Researcher: The target is a response regulator receiver domain-containing protein from Mesorhizobium.

Target sequence: MYSVVLADDHPLLLRGLQGVLKAAPDFNVLAATASGVQALSLISDLRPDLAVLDVSMPNVGGLAIQRTVLKERLPVKVIFLTASLTGRQIADAISMGVWGILLKEYATEVLLDCMRQVASGEKWLPPELVARATSAGPCP

Starting minibinder: DDDDDDLDLADYSEDEIRFFLSLFRRWLARARGNSRKYLRPFYEFFRPFFELIRRNPDYFLRLLREMQ

Predicted starting complex, target first:
Amino acid sequence: MYSVVLADDHPLLLRGLQGVLKAAPDFNVLAATASGVQALSLISDLRPDLAVLDVSMPNVGGLAIQRTVLKERLPVKVIFLTASLTGRQIADAISMGVWGILLKEYATEVLLDCMRQVASGEKWLPPELVARATSAGPCP
Amino acid sequence: DDDDDDLDLADYSEDEIRFFLSLFRRWLARARGNSRKYLRPFYEFFRPFFELIRRNPDYFLRLLREMQ
């Protein structure tokens, strides 16, 4: 049983994610929030095993949260679940040691496999997303 | 005993609803019903969205016409 915090500024998506994880016996969602500020506080206070975060939340986004996790040496493994990322955002995420990167359109297919792999101590960085980080120009 | 009894369309922006429709359409374009492994996560993920459609059919019919 791995503890999880969810954060995304789309409330309907949060309900969908909670539904998927409620049906999975290996995960326990400790909290779900639409606020990146609250997500960071919850990660610090609850010390979850995993955090599934949107990058594009207002005020404090997923990249800022991961930066804080790294700086403060918080034990959480962060997975980004996002609608889109630029090549630069993917490169930044990788350089800051994020444990997984997923696109929301594939969530129903790969989220549980990704979370299980990350929880076991192995990163989930799809080669097609990594390739975008190395080949994307400044203006896609 | 549905977990989604408190769902209200007014709590969600039309932009979020359109975003969910785009996710649903992209999933349909890929899956075509061939991968049984993903049917349960698909249903659980979209369950609140299906409930909103069930409760608000005229809204979603209008929205789908505008997106076509």

Modeller: Every structure here is computed, and each effect comes from a predicted interface score rather than a measurement.

Researcher: What do the binder substitutions E16D, F20V, R26K and Y38Q do?

Modeller: Together they rank better and become the running best. In helix 1, the shorter D16 keeps target H10 but loses target L12, V20 still covers target L12 and L13, and K26 preserves the salt bridge to target E105. Q38, in helix 2, stays against target E109. Binder F19 gains target H10 and L13, so smaller neighbours may let it settle closer.

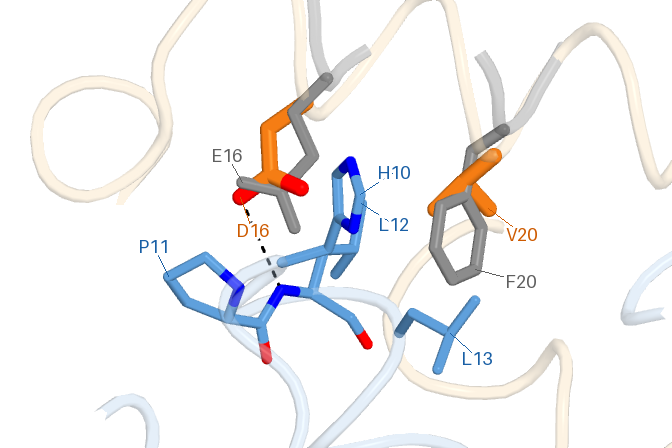
E16D and F20V by target H10, L12 and L13, with old side chains gray, new ones orange and target residues blue. Only one of the repeated predictions is pictured each time, with dashes for its possible hydrogen bonds; the text goes by what most predictions agree on, which may be fewer bonds.

Researcher: What about D3E, D6E and L7Q in the opening loop, with F49Y in helix 2?

Modeller: That step comes out behind in the prediction. Q7 and Y49 add hydrogen bonds to target R15 and the target L12 backbone, but the glutamates lose the aspartates' salt bridges to target K22 and R15. Keeping the charge may not suffice when the reach changes.

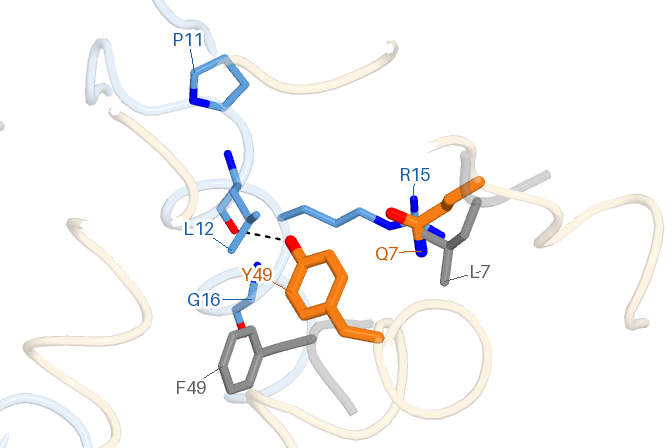
F49Y and L7Q near target L12 and R15, with the old binder laid onto the new pose.

Researcher: And L23M, F42Y, P48R and L52A?

Modeller: They rank far worse, with no reliable placement of the binder. Previously L23 lay against target K104 and E105, P48 against target R15, and L52 against target L12. An arginine beside R15 could be repelled, though that is only an inference.

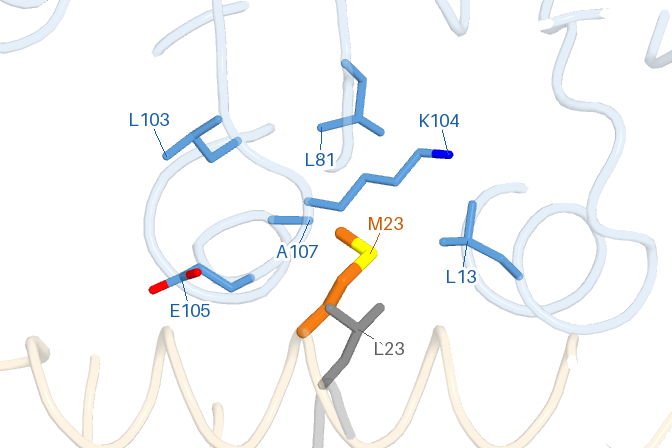
L23M near target K104 and E105, with the variant laid onto the earlier pose.

Researcher: How do Y12M, in the loop, and E44Y, in helix 2, fare?

Modeller: The modelled interface deteriorates. M12 still meets target P11 and L12, and Y44 target V20 and A23, so those contacts explain little. Elsewhere, binder D6 loses its bridge to target R15, and binder L52 leaves target L12.

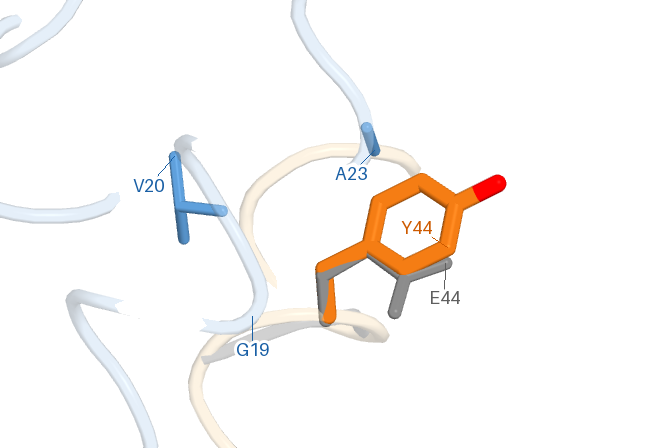
E44Y beside target V20 and A23.

Researcher: Suppose the step is L7Y with F42L?

Modeller: It is far inferior by the score. Y7 stays on target R15 and L42 sits more fully against target T108, while binder D3 loses its backbone hydrogen bond to R15. That hardly explains so large a drop; perhaps F42 supports the binder's own fold.

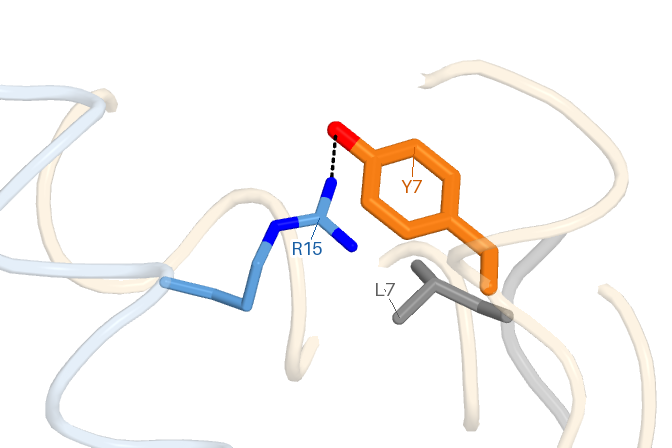
L7Y beside target R15.

Researcher: What happens with L7K and P48L?

Modeller: The pair is predicted to be harmless, leaving the running best unchanged. K7 only grazes target R15, while L48 rests against it as proline did. Binder D3 again loses its backbone hydrogen bond, so that bond seems dispensable.

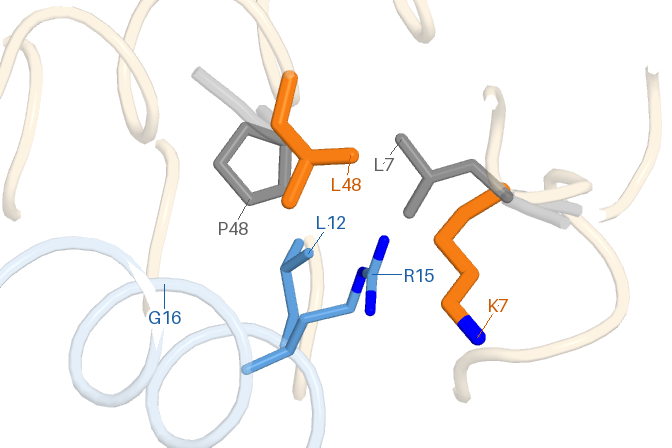
P48L and L7K near target L12, R15 and G16.

Researcher: And L7P, F19N, L23I and P48H together?

Modeller: They come out far behind in the prediction. H48 keeps target R15, but P7 leaves it. F19 spanned target H10, L13, A83 and K104, whereas polar N19 just brushes H10. I23 trades target K104 and E105 for L13. Lost nonpolar cover along helix 1 is a plausible cause.

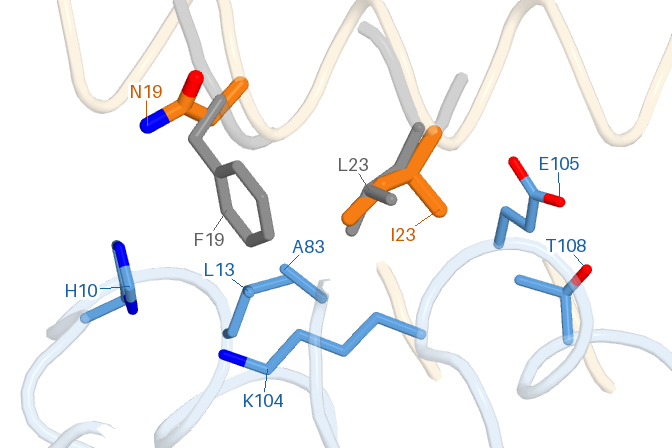
F19N and L23I near target H10, L13, K104 and E105.

Researcher: Where do D3Y, D16F, K26R and P48T land?

Modeller: They rank far worse, and the binder's position becomes uncertain. R26 bridged to target E105 in the starting design, making it a less likely culprit. Tyrosine cannot replace D3's bridge to target K22, and F16 may crowd target H10.

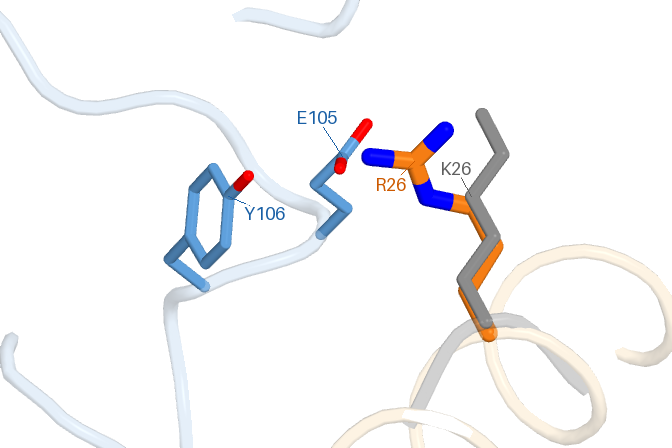
K26R near target E105 and Y106, with the variant laid onto the earlier pose.

Researcher: What of L23T with Q38K?

Modeller: This pair is predicted to be harmful. K38 swaps contact with target E109 for a salt bridge to target D113, but T23 scarcely reaches target K104 and E105. Leucine's length probably helps it cover their side-chain stems.

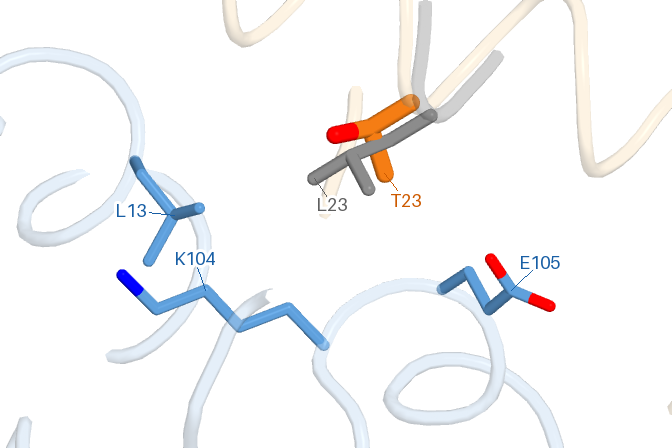
L23T near target L13, K104 and E105.

Researcher: And D4Y in the loop, with P41T in helix 2?

Modeller: The modelled interface improves, giving a new running best. D4 only skimmed target R15; Y4 lies against it, as aromatic rings often do with arginine, while binder L7 lets go. T41 keeps target T108 and adds target V20. Removing proline may also steady the helix, but neither substitution is isolated.

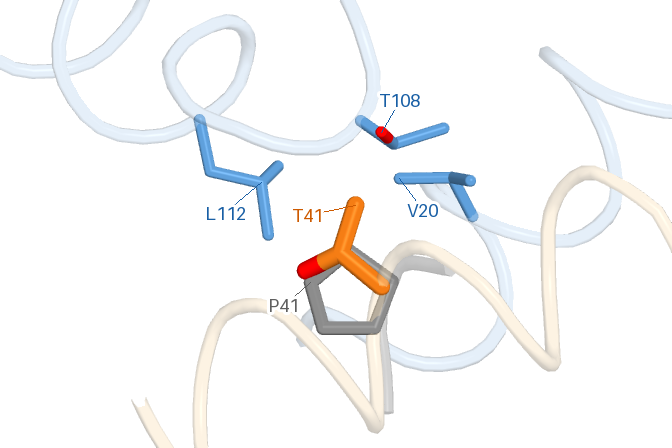
P41T among target V20, T108 and L112.

Researcher: How about Y12F, F19L, W27A and K37E?

Modeller: The set is superior by the score and is carried forward. K37 had no lasting contact; E37 meets target L112 and bridges to target R116, despite the like charge of target D113 nearby. F12 retains target P11 and L12. L19 keeps only target H10, and A27 gives up tryptophan's hydrogen bond to target T108 and contact with E109. The new bridge may outweigh those losses.

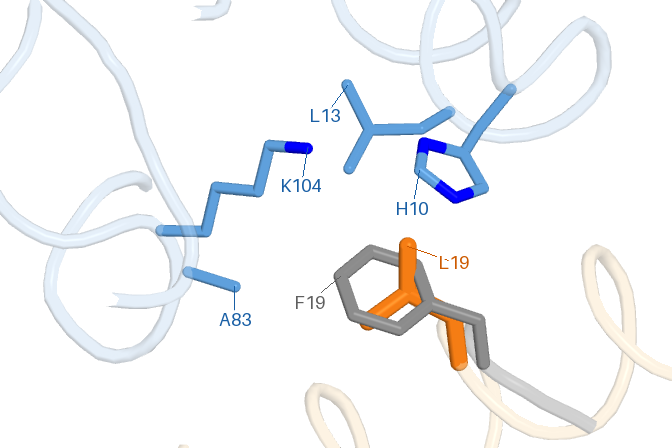
F19L near target H10, L13, A83 and K104.

Researcher: What follows from D2E, F42H, E44I and P48R?

Modeller: They rank far worse, with no dependable docking. D2 had no stable contact, but F42 lay on target T108, E44 on target V20 and A23, and P48 on target R15 and G16. Burying a polar histidine or putting arginine beside R15 could each be costly.

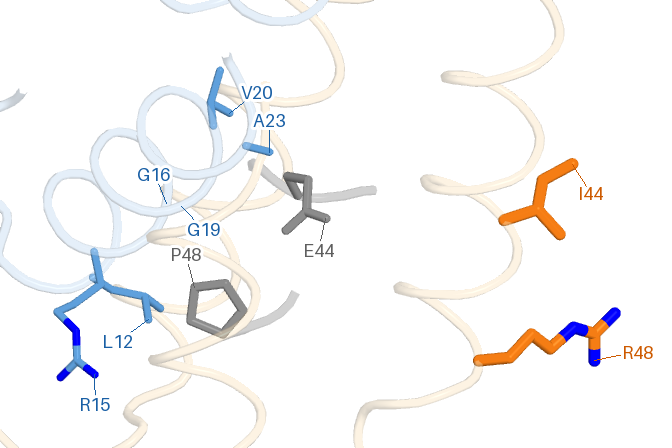
P48R and E44I near target R15, G16, V20 and A23, with the variant laid onto the earlier pose.

Researcher: And N34F, between the helices, with E44N?

Modeller: The prediction is about level, so the running best stays. F34 leans on target E109, which asparagine hardly reached, while N44 keeps target V20 but loses A23. Binder K26 also loses its bridge to target E105; gains and losses may cancel.

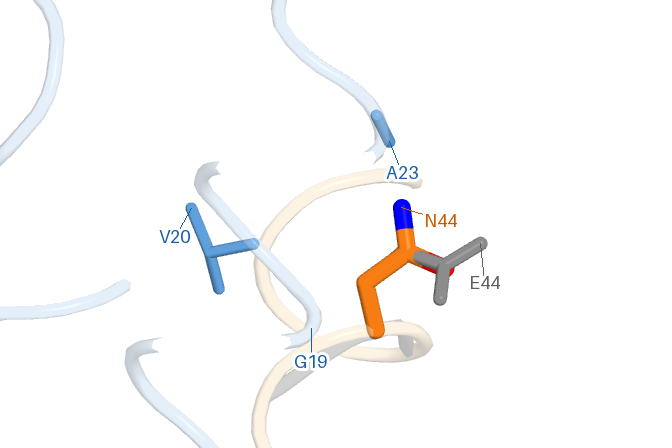
E44N near target V20 and A23.

Researcher: What do Y4I, F12T, I17A and R40H do?

Modeller: They come out behind in the prediction. I4 leaves target R15, T12 loses target P11, and binder D3 and D6 lose their salt bridges. A17 and H40 make only glancing contact. The rings at 4 and 12 may help seat the loop.

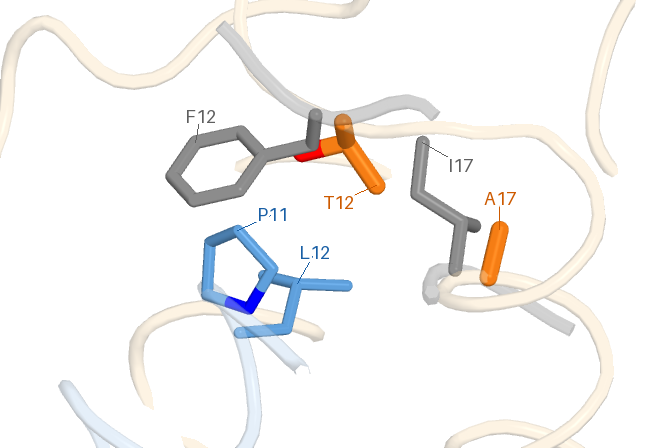
F12T and I17A near target P11 and L12.

Researcher: And L23K with L52E?

Modeller: They are predicted to be very harmful, leaving no trustworthy pose. Both put charge where leucine made contact, beside target K104 and target L12 respectively, probably a poor match for either spot.

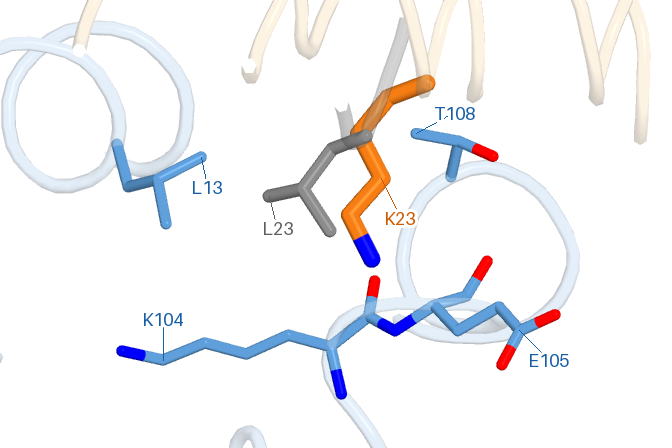
L23K near target L13, K104 and E105.

Researcher: What about D6E, R30N, F45W and L52I?

Modeller: The modelled interface deteriorates. W45 reaches target L81 and A107 and hydrogen-bonds to the target L13 backbone, but leaves target T108. N30 hydrogen-bonds to target E105 yet loses arginine's bridges to E105 and E109. E6 again drops target R15, and I52 nearly leaves target L12. These losses could mask any benefit from tryptophan.

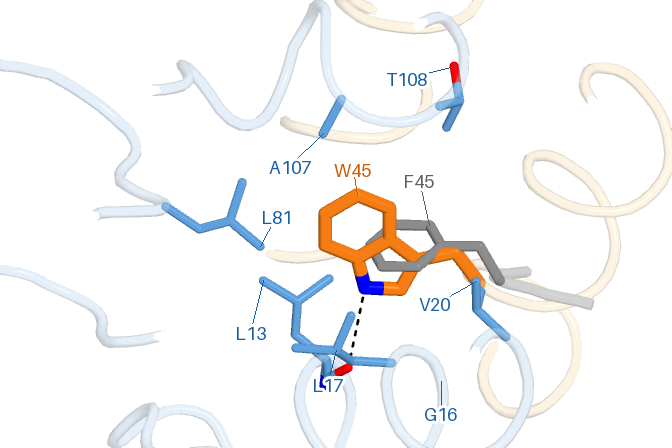
F45W among target L13, G16, L17, V20, L81 and A107.

Researcher: Which design is best overall?

Modeller: The one carrying E16D, F20V, R26K and Y38Q, then D4Y and P41T, then Y12F, F19L, W27A and K37E. It ranks far better than the start, with a confidently predicted interface.

Final sequence: DDDYDDLDLADFSEDDIRLVLSLFRKALARARGNSREQLRTFYEFFRPFFELIRRNPDYFLRLLREMQ

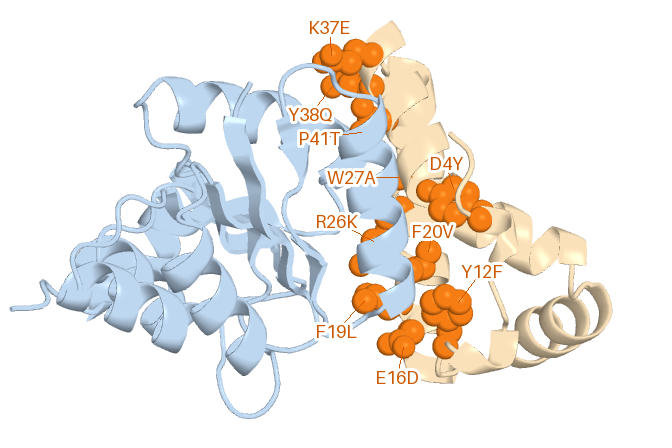
The final complex, target pale blue and binder pale orange, with side chains that differ from the start as orange spheres.

Researcher: So what does this target want from a binder?

Modeller: The predictions favor nonpolar cover of target P11, L12, L13, L17 and V20, supplied by binder F12, V20, F45 and L52, with T41, F42 and F46 on target T108 and L23 on target K104 and E105. Around that, they favor matched charges: binder D3 and D6 for target K22 and R15, K26 and R30 for target E105 and E109, and E37 for target R116. A ring at binder position 4 appears to suit target R15.

They disfavor lengthening the loop aspartates, putting arginine at binder position 48, and replacing binder L23, F42 or L52. Since substitutions always come in groups, these preferences for single positions remain inferences.